Editing a nanobody against MLP-like protein 328

The target is MLP-like protein 328 (MLP328) from Arabidopsis thaliana: MATSGTYVTEVPLKGSAEKHYKRWRSENHLFPDAIGHHIQGVTIHDGEWDSHGAIKIWNYTCDGKPEVFKERREIDDENMAVTFRGLEGHVMEQLKVYDVIFQFIQKSPDDIICKITMIWEKQNDDMPEPSNYMKFVKSLAADMDDHVLKA

The starting nanobody, numbered sequentially along its chain, is: AVQLQASGGGFVQPGGSLRLSCAASGFTFSDYAMGWFRQAPGKEREFVSAISWSGDSTYYADSVKGRFTISRDNSKNTVYLQMNSLRAEDTATYYCAADEWVTYSTPKEYDYWGQGTQVTVSS

All structures and binding outcomes here are computed predictions rather than measurements.

Does the E109Q mutant of the binder hold on to the target more tightly? Seemingly not; its predicted grip loosens. Position 109 lies in the binder's CDR3 loop, where neither glutamate nor its neutral counterpart glutamine keeps a steady contact with the target, so the contacts do not explain the loss. The starting design remains the incumbent, the best design so far.

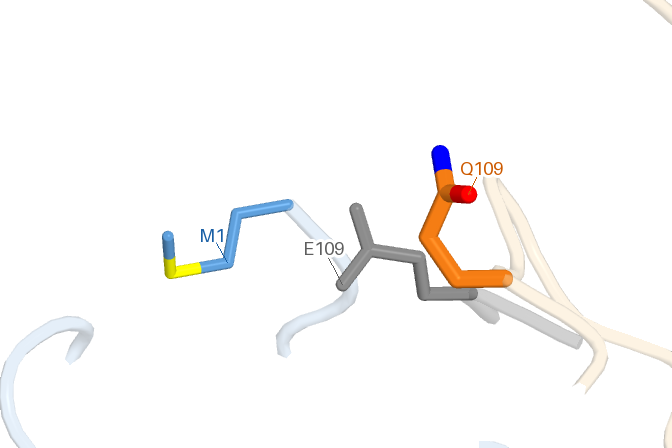
E109Q is shown with target Met1, with the old side chain in gray, the new one in orange and the target in blue. Dashes in these pictures mark polar contacts in a single prediction; some don't hold up in repeat predictions, and the text doesn't count them.

Does T103R+Y104L+S105G weaken binding? No, it is predicted to strengthen it. In CDR3, Thr103 simply rests against target Tyr7, whereas Arg103 keeps that packing, hydrogen-bonds to the tyrosine and forms a salt bridge with target Glu129. Binder Leu104 preserves the packing and backbone hydrogen bond that Tyr104 makes with target Thr6. Binder Gly105 only grazes target Ser4, where serine lay against target Gly5, and binder Thr106 gains contact with target Glu129.

Pairing a long, positive side chain with an acidic target loop plausibly helps, but the edits arrive together and none can claim the credit. All three are carried forward.

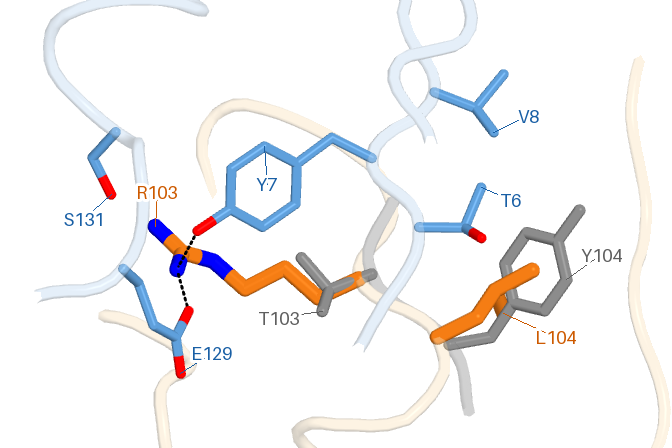
T103R+Y104L is shown with target Thr6, Tyr7, Val8, Glu129 and Ser131.

If E109Q is made on this new incumbent, would you call the result a stronger or weaker binder? Neither; the prediction is comparable to before. Binder Glu109 now sits near target Glu129, one negative charge beside another, and glutamine replaces that pairing with a hydrogen bond and packing. Meanwhile, binder Thr106 leaves target Trp120 and Glu129 for Thr3, which may offset any benefit. The edit is not kept.

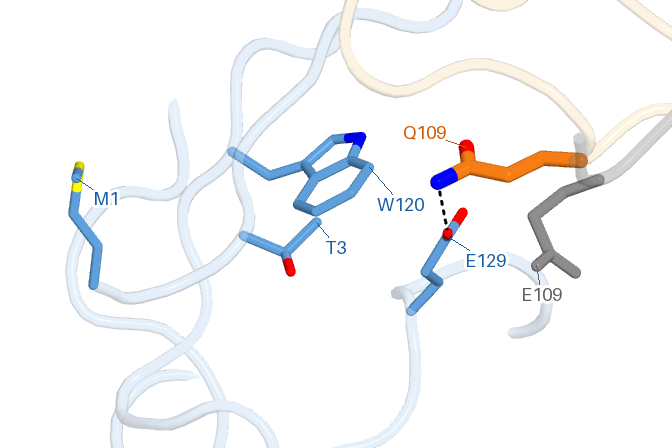
E109Q is shown with target Met1, Thr3, Trp120 and Glu129.

Would the L104N+T106E mutant bind less well than the incumbent? Yes, it is predicted to bind less well. In CDR3, Asn104 still touches target Thr6 and bonds to its backbone, but leucine's backbone-to-backbone bond is gone. Binder Thr106 packs against target Trp120 and Glu129, while Glu106 loses that packing and brings a negative charge close to the latter. Repulsion, poorer backbone pairing or both could be responsible, and both edits are dropped.

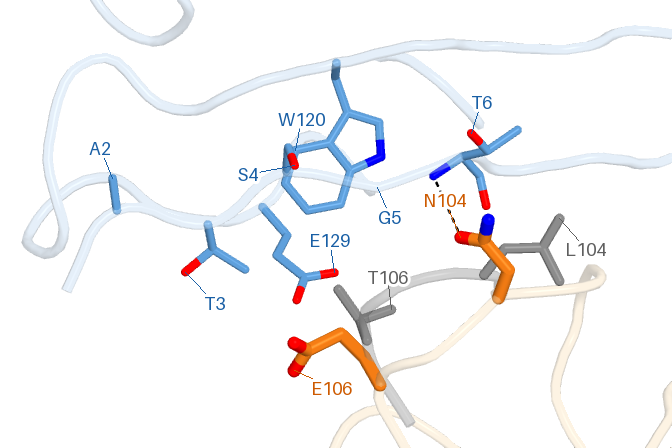
L104N+T106E is shown with target residues including Thr6, Trp120 and Glu129.

Does S30D+V102I+E109Q weaken or strengthen the association with the target? It strengthens the modelled association. Binder position 30, in CDR1, has no lasting contact as serine or aspartate. In CDR3, Ile102 keeps valine's backbone bond and packing with target Val8 while offering a little more nonpolar surface. Binder Gln109 only brushes target Glu129 but removes a like charge, and binder Tyr59 gains a hydrogen bond to target Lys115.

Since E109Q alone makes little difference on the same background, the gain seems to need at least one of the other edits. The triple mutant becomes the incumbent.

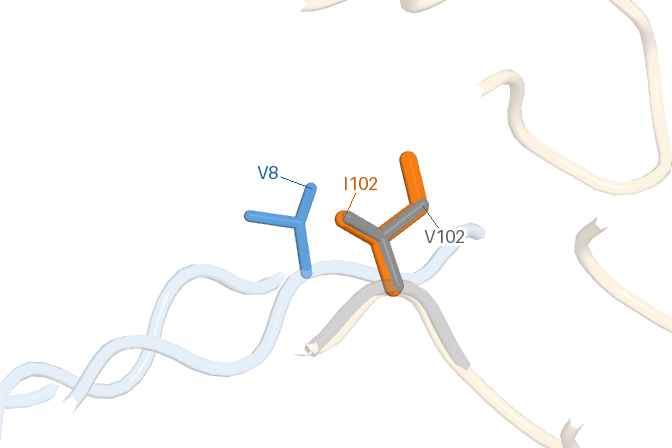
V102I is shown with target Val8.

Does the S57T+L104F+Q109E mutant hold on more tightly? Seemingly not; its computed grip loosens. In CDR2, Thr57 keeps serine's hydrogen bonds to target Glu10, and in CDR3, Phe104 keeps leucine's contacts with target Thr6. Binder Glu109 puts a negative charge back beside target Glu129. Binder Thr106 gains a backbone bond to target Ser4, and binder Pro107 meets target Thr3. With most contacts preserved or added, the cause of the loss is unclear. The incumbent stays.

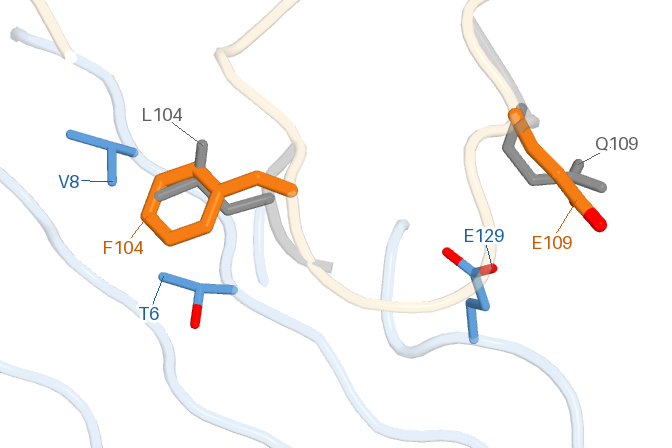
L104F+Q109E is shown with target Thr6, Val8 and Glu129.

Does S57T+L104F, with binder Gln109 left in place, weaken binding? Yes, predicted binding falls sharply. Binder Phe104 again holds target Thr6, and binder Thr106 gains a hydrogen bond to target Glu129, but CDR2 loosens. There, Thr57 still bonds to target Glu10, though no longer through its own backbone. Binder Asp56 loses its salt bridge to target Lys107, and binder Tyr59 lets go of target Val8 and Lys115. The pair is therefore costly even without a charge at binder position 109, perhaps through these CDR2 losses, and is discarded.

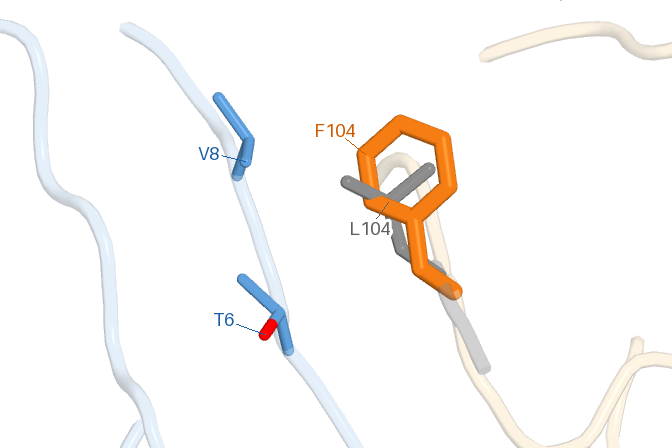
L104F is shown with target Thr6 and Val8.

If G35A+L104F+Q109E is made, is the result a stronger or weaker binder? Neither; it is expected to be comparable. Binder position 35, in CDR1, makes no steady contact before or after. Binder Phe104 keeps its hold on target Thr6 and reaches target Val8, while binder Ile102 loses its packing there, so one nonpolar contact may simply replace another. Binder Glu109 again lies near target Glu129, and binder Asp56 gains packing against target Lys107. Phenylalanine and the restored charge seem tolerable in this combination, but nothing is carried forward.

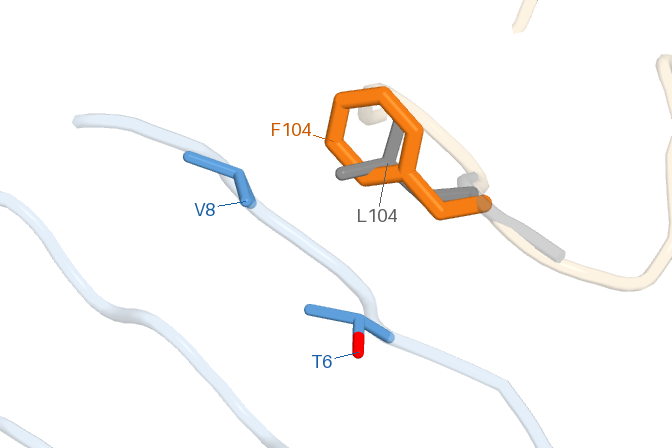
L104F is shown with target Thr6 and Val8.

Would the S57T+T106S mutant bind less well than the incumbent? No, it is predicted to bind about as well. In CDR3, Thr106 only skims target Thr3, whereas the smaller Ser106 hydrogen-bonds to target Glu129. In CDR2, Thr57 keeps a hydrogen bond to target Glu10 but lacks the one from its backbone, and binder Tyr59 loses its bond to target Lys115. Gains and losses may cancel, and the incumbent is unchanged.

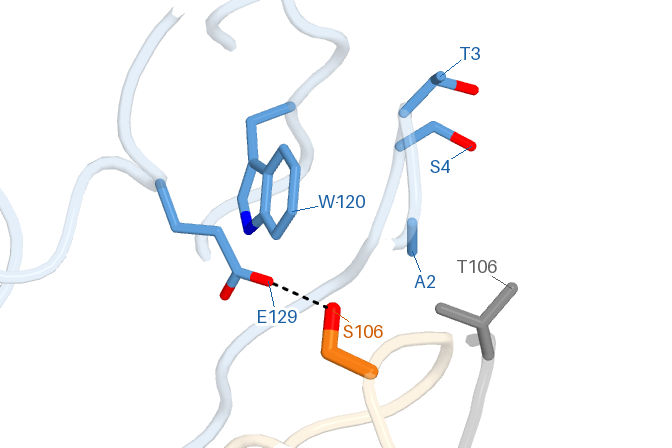
T106S is shown with target Ala2, Thr3, Ser4, Trp120 and Glu129.

Does T106S alone weaken or strengthen the association? In the prediction, it does neither. Binder Ser106 again trades a glancing contact with target Thr3 for a hydrogen bond to target Glu129. Binder Arg103 adds a bond to target Ser131, and binder Ser52 and Ser54 engage target Glu10 more fully. Extra contacts evidently need not mean better predicted binding, and the edit is set aside.

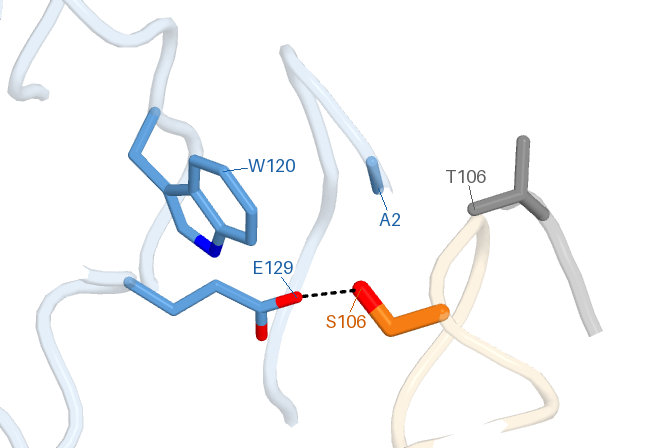
T106S is shown with target Ala2, Trp120 and Glu129, with the old binder laid onto the new pose.

Does the D31E+T106S+K108D mutant hold on more tightly? Seemingly yes, though the predicted gain is slight. The bonds from binder Ser106 to target Glu129 and from binder Arg103 to target Ser131 reappear. Binder positions 31 in CDR1 and 108 in CDR3 have no stable target contact before or after. Because T106S alone forms the same bonds without a gain, the other edits may help indirectly, perhaps through loop shape or overall charge. All three enter the incumbent.

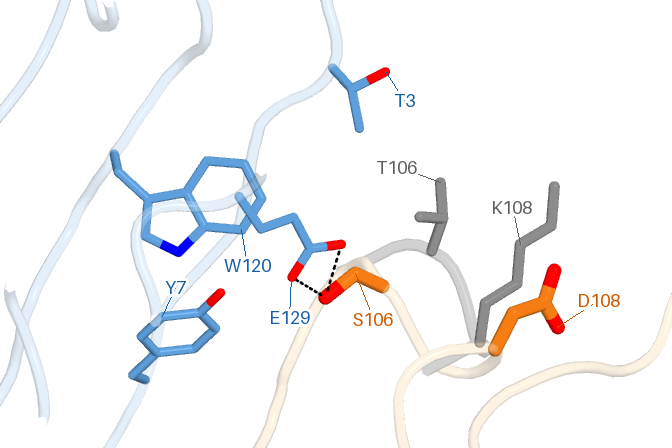
T106S+K108D is shown with target Thr3, Tyr7, Trp120 and Glu129.

Does I102A+L104T+S106L weaken binding? Yes, modelled binding is far weaker. In CDR3, Ala102 retains the backbone bond to target Val8 but loses isoleucine's packing, and Thr104 keeps none of leucine's hold on target Thr6. Binder Leu106 has no hydroxyl to offer target Glu129 and lies against target Met1 and Ala2 instead. Binder Trp101 and Arg103 both lose target Ser131.

New contacts, including a salt bridge from binder Glu100 to target Lys135, do not compensate. The edits together probably loosen CDR3 from the target strand it runs beside, and none is kept.

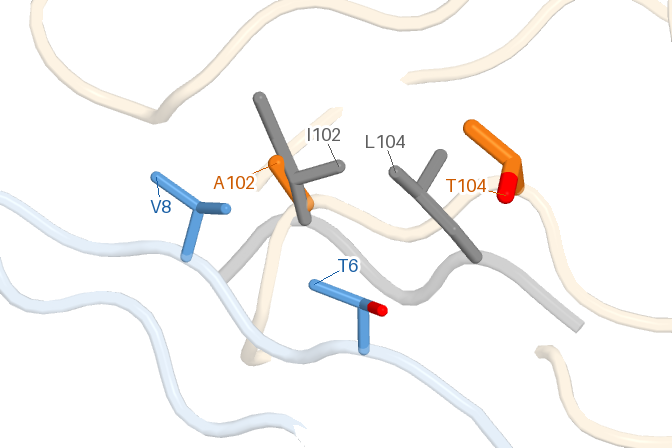
I102A+L104T is shown with target Thr6 and Val8.

If W101E is made, would you call the result a stronger or weaker binder? Weaker, by a large predicted margin. In CDR3, Trp101 spans target Tyr7 and Thr9 on a strand and target Ser131, Met134, Lys135 and Lys138 on a helix. Glutamate reaches only Thr9, Met134 and Lys138 of that set. Both it and binder Glu100 form salt bridges with target Lys138, but binder Arg103 loses its bridge to target Glu129, and binder Ser57 its bond to target Glu10. Charge pairing appears to be a poor substitute for a broad aromatic ring here, so tryptophan stays.

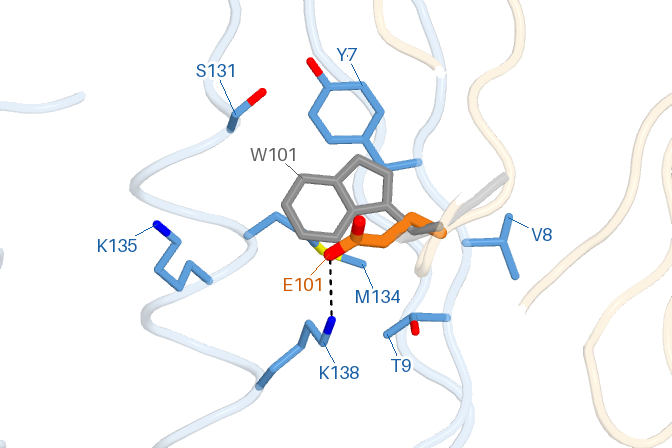
W101E is shown with target residues including Tyr7, Thr9, Ser131, Met134, Lys135 and Lys138.

Would the D30S+S57T mutant bind less well than the incumbent? No, its computed binding is about the same. Binder position 30 in CDR1 still has no steady partner, and Thr57 in CDR2 hydrogen-bonds to target Glu10 as serine does, presumably because both carry a hydroxyl. Neither edit is adopted.

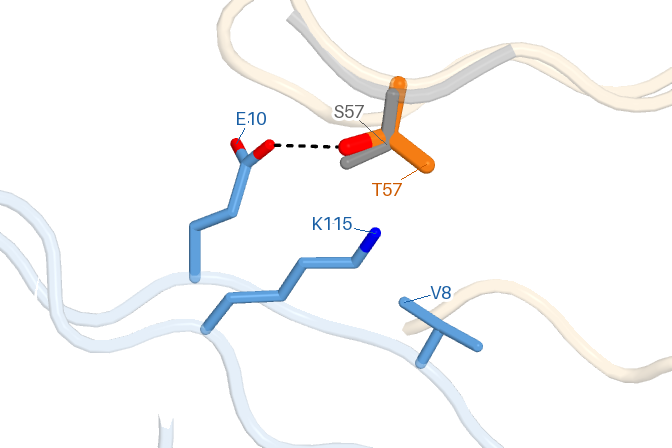
S57T is shown with target Val8, Glu10 and Lys115.

The best design overall carries S30D+D31E+V102I+T103R+Y104L+S105G+T106S+K108D+E109Q. Its interface is modelled with confidence, and it is predicted to bind far better than the starting nanobody.

Its sequence is: AVQLQASGGGFVQPGGSLRLSCAASGFTFDEYAMGWFRQAPGKEREFVSAISWSGDSTYYADSVKGRFTISRDNSKNTVYLQMNSLRAEDTATYYCAADEWIRLGSPDQYDYWGQGTQVTVSS

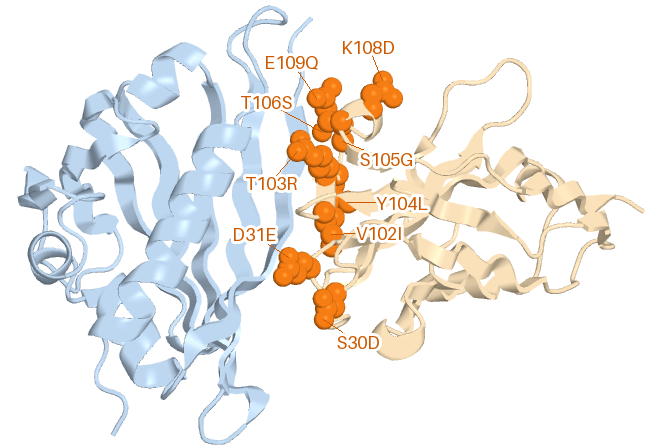
The final complex is shown with the target in pale blue, the binder in pale orange and the side chains that differ from the start as orange spheres.

Against MLP328, the predictions favor a CDR3 that pairs backbone to backbone with target Thr6 and Val8, with binder Trp101 bridging strand and helix. Medium-sized nonpolar side chains suit binder positions 102 and 104, and arginine at 103 reaches target Tyr7, Glu129 and Ser131, although this evidence comes from combined edits. Near target Glu129, the best design uses neutral, polar Ser106 and Gln109, neither of which helps alone. In CDR2, Ser52, Ser54 and Ser57 offer hydroxyls to target Glu10, binder Trp53 and Tyr59 supply aromatic packing, and binder Asp56 pairs with target Lys107.

The predictions argue against swapping binder Trp101 for an acid, trading the nonpolar side chains at binder positions 102 and 104 for small or polar ones, and combining S57T with L104F, even though each is tolerated in other company. Acidic side chains near target Glu129 also deserve caution, although the effect at binder position 109 depends on the surrounding sequence.